Nanobody design against a DUF7673 protein

A phenylalanine at the end of a helix is the landmark of this site on the DUF7673 domain-containing protein of Nitrosomonas eutropha. It offers a binder both an aromatic ring to lean against and a backbone to hydrogen-bond with.

Target sequence: MTSDKKLKTRGLSTIPLEAIQAMSYKPYLPTNAQQQALARLIEAAKGDTGQSRCIAEFLLAWWNADTYGGFDLTKLWAVDLSICHDMQTVFSLIAEQHHYPDHFELADDFKEIIRQWRPESLD

Starting nanobody: QVQLQESGGGLVQPGGSLRLSCAASGDTDSINVVGWYRQAPGHQRELVAVKYQPIMRVYTESVKGRFTISRDNARKMVYLQMNSLKPEDTAVYYCNAKIYLDDDDDDDYDDYWGQGTQVTVSS

The two are predicted to dock like this:
Amino acid sequence: MTSDKKLKTRGLSTIPLEAIQAMSYKPYLPTNAQQQALARLIEAAKGDTGQSRCIAEFLLAWWNADTYGGFDLTKLWAVDLSICHDMQTVFSLIAEQHHYPDHFELADDFKEIIRQWRPESLD
Amino acid sequence: QVQLQESGGGLVQPGGSLRLSCAASGDTDSINVVGWYRQAPGHQRELVAVKYQPIMRVYTESVKGRFTISRDNARKMVYLQMNSLKPEDTAVYYCNAKIYLDDDDDDDYDDYWGQGTQVTVSS
Repeated sequence: MTSDKKLKTRGLSTIPLEAIQAMSYKPYLPTNAQQQALARLIEAAKGDTGQSRCIAEFLLAWWNADTYGGFDLTKLWAVDLSICHDMQTVFSLIAEQHHYPDHFELADDFKEIIRQWRPESLD
Repeated sequence: QVQLQESGGGLVQPGGSLRLSCAASGDTDSINVVGWYRQAPGHQRELVAVKYQPIMRVYTESVKGRFTISRDNARKMVYLQMNSLKPEDTAVYYCNAKIYLDDDDDDDYDDYWGQGTQVTVSS
């Protein structure tokens, strides 16, 4: 038995889809690794390098991809490995939390990133 | 082990301000999450504000823009600045701290609570 708390989910095949979706969503506390990775990416996005631009594109896609653009996954090839790992860690945060950055009181940081990398959108 | 002691509660008029303080002692360097919760008579304890290190904060909707959580690690203090107070903010306020027990599992943590401080906003 490889799971210490839960057996196979065989019974879930008889549960309505909406109930399965509700069961699979569980509010998680952000981990230390997720929070530290996010803090590093936010600070790096305020820089003026090509990697700073790539990080900004990643973060702003989370805030509002329709307004600020989506994130091209192949840009992971153009950043330092440590930045790539931080992006993967923050991706897990986004996947678990189902909230935009303003829910976490990060709006001021993201507005600064917008001023740097999307100034035309502030007109 | 962590001990928490709140102070700064009291009686205040609507529109007024209070600053709650929470003194932490013991293994305070291990604290991952700090928070303030409140409980009014006849109600369940509810989240007011949570601060994750280093940057994320969450507030219940009714206090956004009015309350600010902060943490001073050097003084081992957690604060709640409460502005524009309303009668519905009347409650016992509790300081909370969490220490994660497993870096890979964000639902396995120790909770620590203060004894509470009364805030009364007279109408």

Both chains are numbered sequentially, without an antibody numbering scheme. All structures and binding effects described here come from computation, and none has been measured in a laboratory.

That landmark is target Phe104. In the starting model, the binder's CDR2 loop pairs with its backbone through Arg57 and flanks its side chain with Met56 and Val58. The binder's CDR3 lies along target Leu29 to Thr31. Each candidate is made from, and compared with, the best design so far, called the parent sequence. Replacements always refer to the binder.

The first candidate, Asp103Pro, is predicted to be severely damaging. Binder Asp103, in CDR3, has no stable contact with the target, and with proline the complex cannot be modelled reliably. No lost contact explains this, although proline restricts the backbone and may alter the loop's shape.

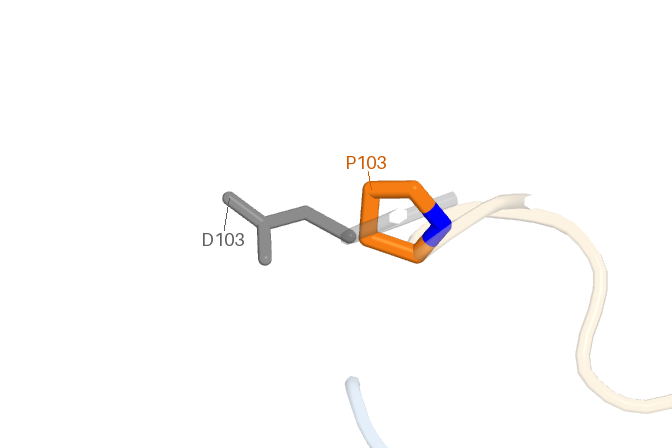
Asp103Pro, with no target residue near enough to draw; close-ups show old side chains in gray, new ones in orange and target residues in blue. Each close-up shows one of several predicted models, with close polar atoms joined by dashes; some don't hold up in repeat predictions, and the text doesn't count them.

Combining Asn32His in CDR1 with Met56Phe in CDR2 is expected to give a much weaker binder. In the parent sequence, binder Asn32 hydrogen-bonds to the target's own Asn32, and Met56 nestles among target Pro30, Gln35, Leu38, Leu93 and Phe104. The candidate has no dependable pose. A rigid ring may fit poorly where flexible methionine sits, but either replacement could be responsible.

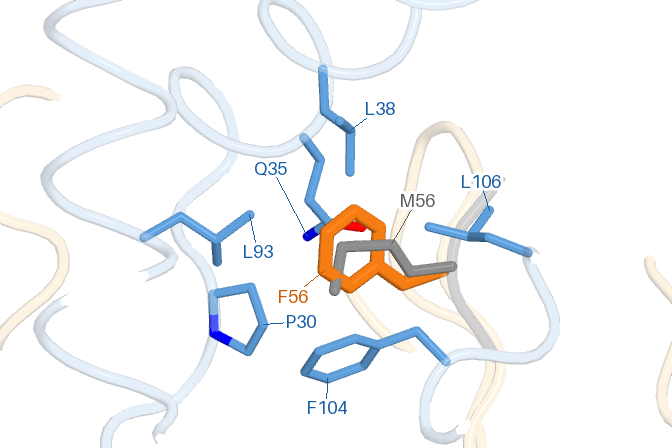
Met56Phe, overlaid on the earlier pose, among target Pro30, Gln35, Leu38, Leu93 and Phe104.

Asp106Phe, in CDR3, is predicted to be damaging. The aspartate touches target Tyr28 and Leu29 and hydrogen-bonds to the Leu29 backbone, though it lies near the like charge of target Glu96. Phenylalanine removes that charge but cannot make the bond, and the placement of the binder becomes uncertain. The hydrogen bond may be worth more than the repulsion costs.

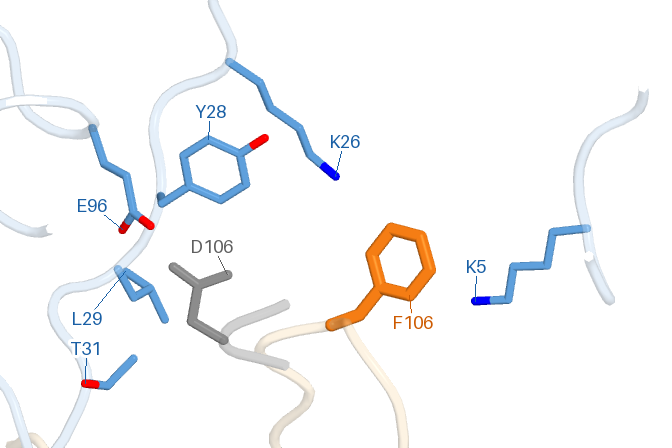
Asp106Phe, overlaid on the earlier pose, near target Tyr28, Leu29 and Glu96.

With Tyr59Arg in CDR2, the nanobody is expected to be a weaker binder. The tyrosine rests against target Glu105, so arginine might seem a natural partner, yet no reliable complex emerges. A nearby opposite charge apparently does not make up for losing the ring.

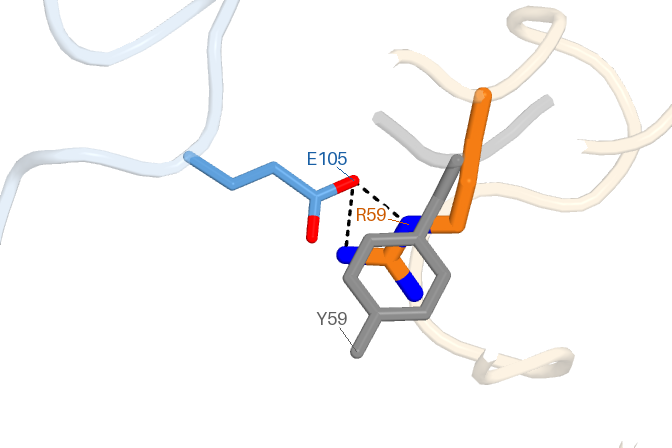
Tyr59Arg beside target Glu105.

The CDR2 pair Arg57Val and Val58Thr is predicted to be tolerated, with no real change overall. Val57 keeps arginine's backbone bond to target Phe104 and its contact with Glu105. Thr58 only grazes target His103, whereas valine lies against both His103 and Phe104. The bond between the two Asn32 residues and binder Tyr100's contact with target Leu29 also disappear. An even result could conceal opposing effects, and the parent sequence stays.

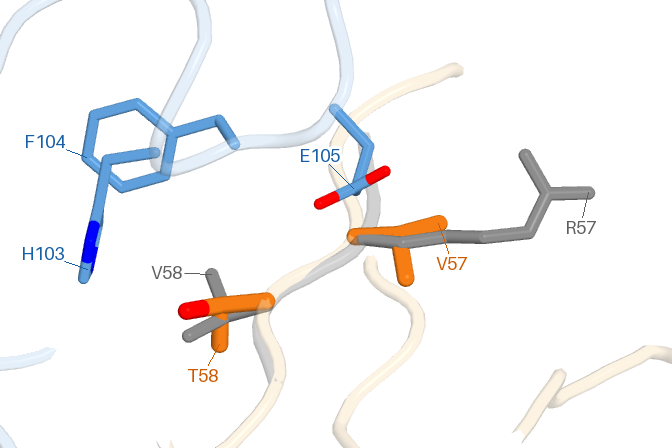
Arg57Val and Val58Thr by target His103, Phe104 and Glu105, with the old binder overlaid on the new pose.

Tyr100Ile, in CDR3, is predicted to be tolerated, leaving matters about level. Tyrosine touches target Leu29 and Thr31 and hydrogen-bonds to the Pro30 backbone, while isoleucine keeps only Thr31. Binder Pro54 and Ile55 also lose contacts with target Gln35, Gln36 and Leu38. These interactions seem dispensable in this pose, but the replacement brings no gain and is not kept.

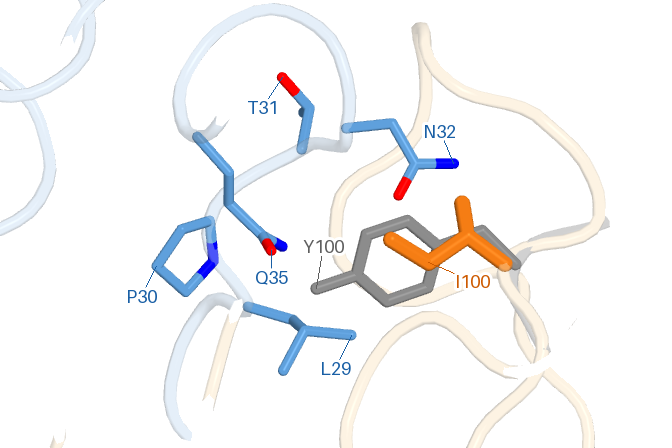
Tyr100Ile near target Leu29, Pro30 and Thr31, with the old binder overlaid on the new pose.

The candidate carrying Asn32Arg and Tyr59Pro is expected to be a weaker binder. It changes the residues that meet target Asn32 and Glu105, and its pose is uncertain. Arginine is much longer than asparagine, and proline removes the aromatic ring while constraining the backbone. Their effects cannot be separated.

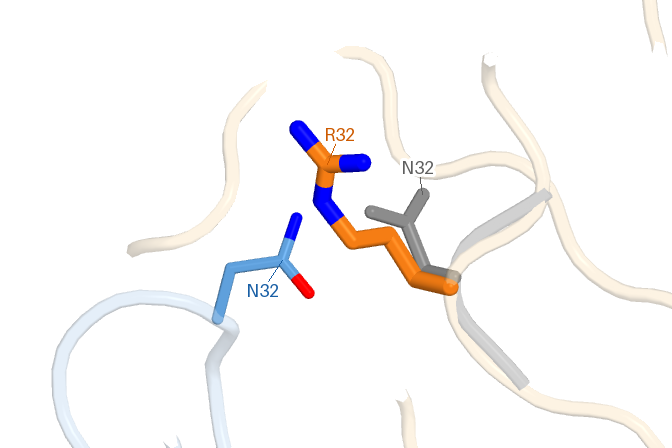
Asn32Arg, overlaid on the earlier pose, beside target Asn32.

Gln53Glu in CDR2, together with Asp103Pro, is predicted to be advantageous. Binder Gln53 only brushes target Gln35 and Gln36, whereas Glu53 bonds to Gln35 through its backbone. Pro103 comes just within reach of target Asn32, Ala33 and Gln36. The binder shifts, bringing its Leu47 and Val58 onto target Leu29 and letting its Tyr52 bond to the Pro30 backbone. It gives up the bond between the Asn32 residues and Pro54's contacts with the two glutamines. Since the proline alone is damaging, its effect appears to depend on context. Both replacements enter the parent sequence.

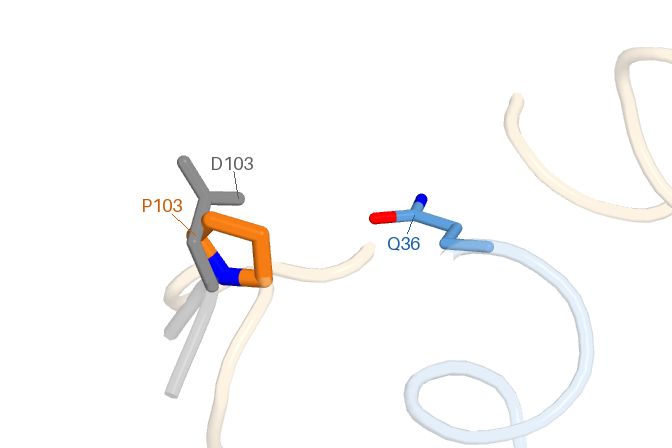
Asp103Pro near target Gln36, with the old binder overlaid on the new pose.

Asp111Glu, in CDR3, is expected to make a stronger binder and is carried forward. Neither side chain has a lasting contact with the target, and the charge is the same. The contacts do not explain the gain, though an indirect effect on the loop is possible.

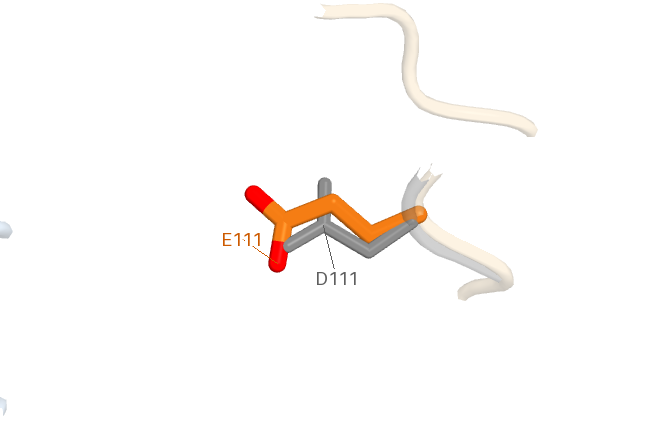
Asp111Glu, with no target residue near enough to draw.

Introducing Glu53His with Tyr100His is predicted to be severely damaging. His53 preserves the backbone bond to target Gln35, and His100 touches target Asn32, as the tyrosine now does. The binder nevertheless moves. Loss of the negative charge or of the larger ring might matter, but the retained contacts do not say which.

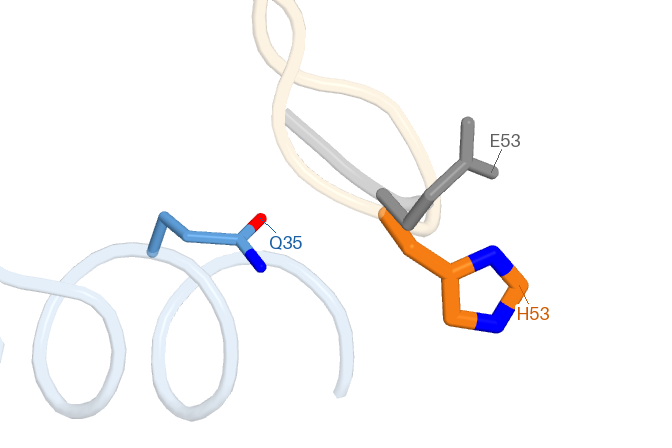
Glu53His beside target Gln35.

Arg57Ile is predicted to be highly advantageous and joins the parent sequence. Both residues pair with the backbone of target Phe104 and touch Glu105, so no new contact accounts for the gain. Isoleucine branches close to the backbone and favors an extended conformation, which may steady this pairing. Valine shares that shape, but its earlier, neutral result includes a second replacement.

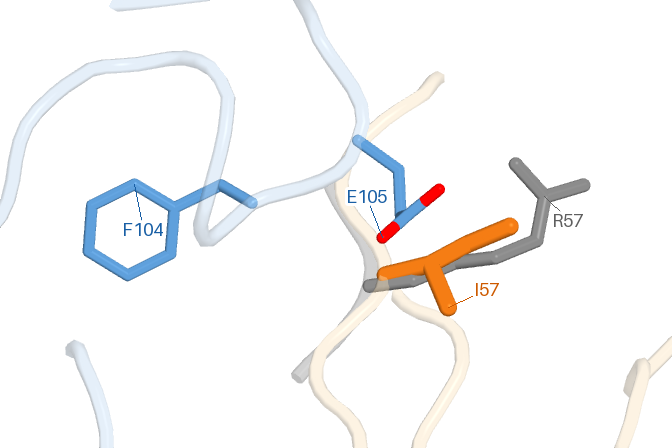
Arg57Ile beside target Phe104 and Glu105.

A weaker binder is expected from Ile55Tyr, in CDR2. Isoleucine sits against target Ala39 and Leu106. Tyrosine keeps Ala39 and reaches Ile42 and Asp109, but leaves Leu106, and as the pose shifts binder Tyr52 loses its packing against target Pro30. This nonpolar patch seems to suit a compact side chain better than a long aromatic one.

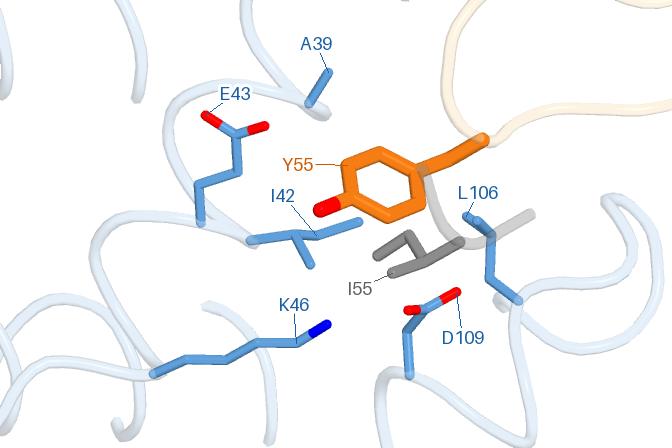
Ile55Tyr among target Ala39, Ile42, Leu106 and Asp109.

Tyr100Arg is expected to give a far weaker binder. Arginine still touches target Asn32, and binder Asp106 gains a contact with target Ala33, but the pose changes. Given that isoleucine is tolerated in an earlier parent sequence, the position may prefer an uncharged, largely nonpolar side chain, although the contacts alone do not show why.

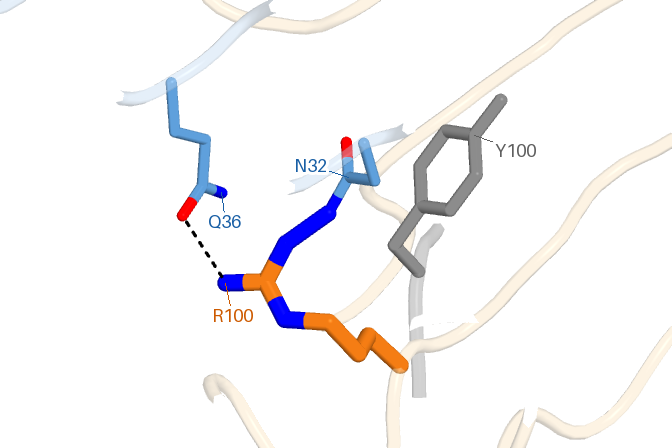
Tyr100Arg near target Asn32 and Gln36.

On its own, Val58Thr is predicted to be severely damaging. Valine bridges target Leu29 and Phe104, while threonine retains only Leu29. The two are similar in size, so the likely cost is putting a hydroxyl in place of a methyl between hydrophobic partners. In the earlier pair, Arg57Val may have masked this cost, or the earlier pose may have been more forgiving.

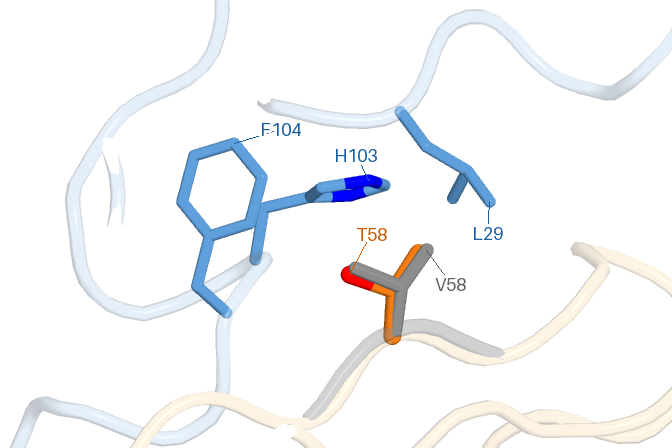
Val58Thr by target Leu29, His103 and Phe104, with the old binder overlaid on the new pose.

Pairing Pro54Ser in CDR2 with Tyr100Arg is predicted to be damaging. Proline rests on target Ala39, whereas serine only skims Gln35, Gln36 and Ala39, and Arg100 scarcely reaches target Asn32. Binder Glu53 trades its backbone bond to target Gln35 for a bond to Gln36. Binder Ile55 and Asp106 gain bonds to target Gln35 and the Ala33 backbone, respectively. The setback is smaller than with Tyr100Arg alone, so serine may allow some compensating rearrangement.

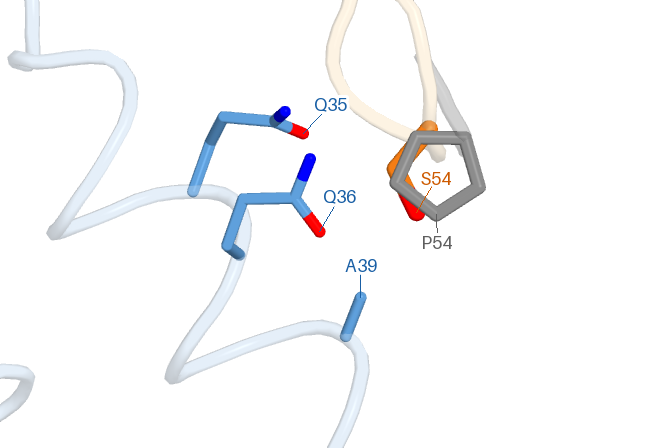
Pro54Ser near target Gln35, Gln36 and Ala39.

The candidate with Tyr52His and Tyr59Trp, both in CDR2, is expected to be a much weaker binder. Binder Tyr52 bonds to the backbone of target Pro30 and lies against Pro30 and Gln35, while Tyr59 meets target Glu105. With both changed, no trustworthy pose is found. Histidine may be too short or tryptophan too bulky.

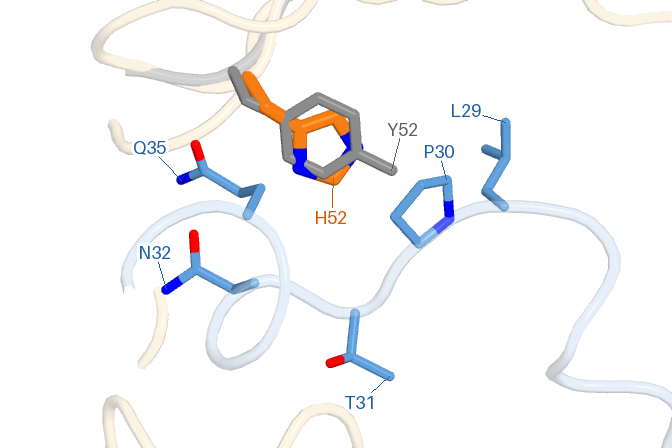
Tyr52His, overlaid on the earlier pose, near target Pro30, Asn32 and Gln35.

Val33Thr in CDR1 and Asp107Ala in CDR3 are together predicted to be advantageous. Binder residue 33 hardly touches target Asn32 in either form. Residue 107 has no persistent contact before or after, its starting salt bridge to target Lys26 being already gone. The gains appear elsewhere: binder Tyr52 meets target Asn32, and the backbone of Pro103 bonds to target Asn32 and the Ala33 backbone. The loops may settle more closely, though neither replacement can be credited alone. Both are kept.

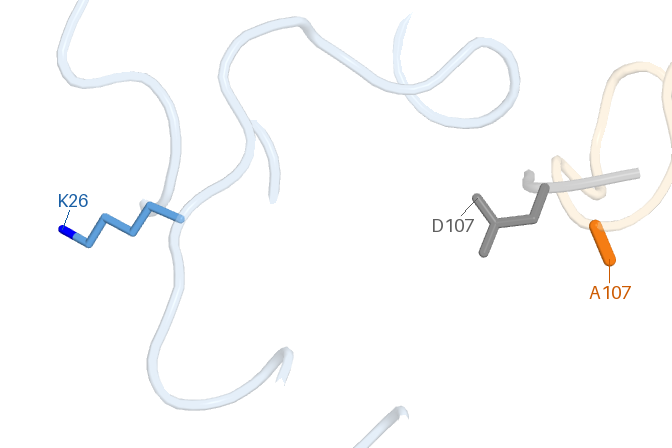
Asp107Ala with target Lys26.

Tyr52Thr is predicted to be damaging. Threonine touches and hydrogen-bonds to target Gln35, but loses tyrosine's bond to the Pro30 backbone and its contacts with Pro30 and Asn32. Binder Glu53 also loses its bond to target Gln35, and Pro103 its bond to Ala33 and contact with Gln36. Tyrosine's reach probably helps hold both loops in place.

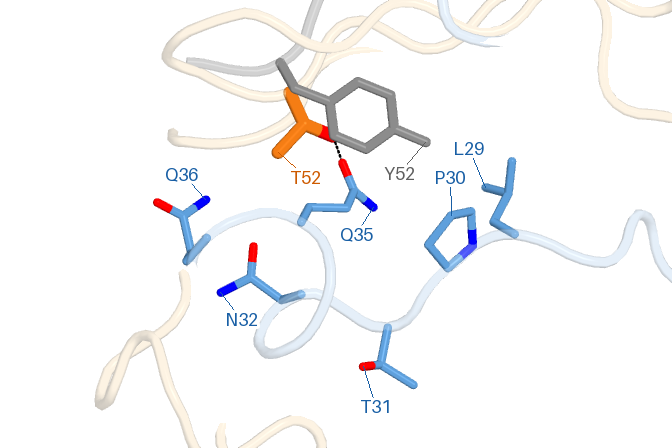
Tyr52Thr near target Pro30, Asn32 and Gln35.

The best design overall carries Val33Thr, Gln53Glu, Arg57Ile, Asp103Pro, Asp107Ala and Asp111Glu. Its interface is modelled with confidence, and it is expected to be a much stronger binder than the starting nanobody.

Final sequence: QVQLQESGGGLVQPGGSLRLSCAASGDTDSINTVGWYRQAPGHQRELVAVKYEPIMIVYTESVKGRFTISRDNARKMVYLQMNSLKPEDTAVYYCNAKIYLDPDDDADYDEYWGQGTQVTVSS

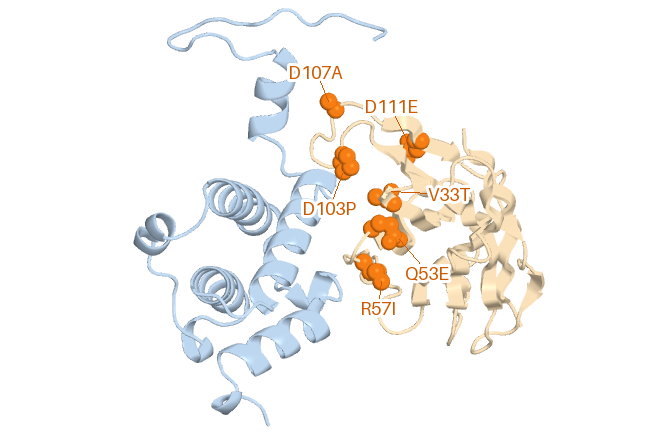
The final complex, with the target in pale blue, the binder in pale orange and side chains that differ from the start as orange spheres.

For this target, the predictions favor an interface built around CDR2. Binder position 57 pairs with the backbone of target Phe104 and does better as isoleucine than arginine. Position 58 favors nonpolar valine between target Leu29 and Phe104, and position 55 compact isoleucine against target Ala39 and Leu106. Tyrosine at 52 reaches the target's Pro30 backbone. Met56 against target Pro30 and Phe104, and Tyr59 against target Glu105, are worth retaining, though methionine is never changed alone.

Around this core, the predictions favor polar contacts with the target helix beginning at Asn32, made by binder Glu53, Pro103 and Asp106, with Tyr100 alongside. The final model also has salt bridges from binder Asp104 to target Arg40 and from binder Lys64 to target Glu105, neither tested directly. The changes to avoid are threonine at 52 or 58, tyrosine at 55, arginine at 59 or 100, phenylalanine at 106, and proline at 103 without the accompanying glutamate at 53.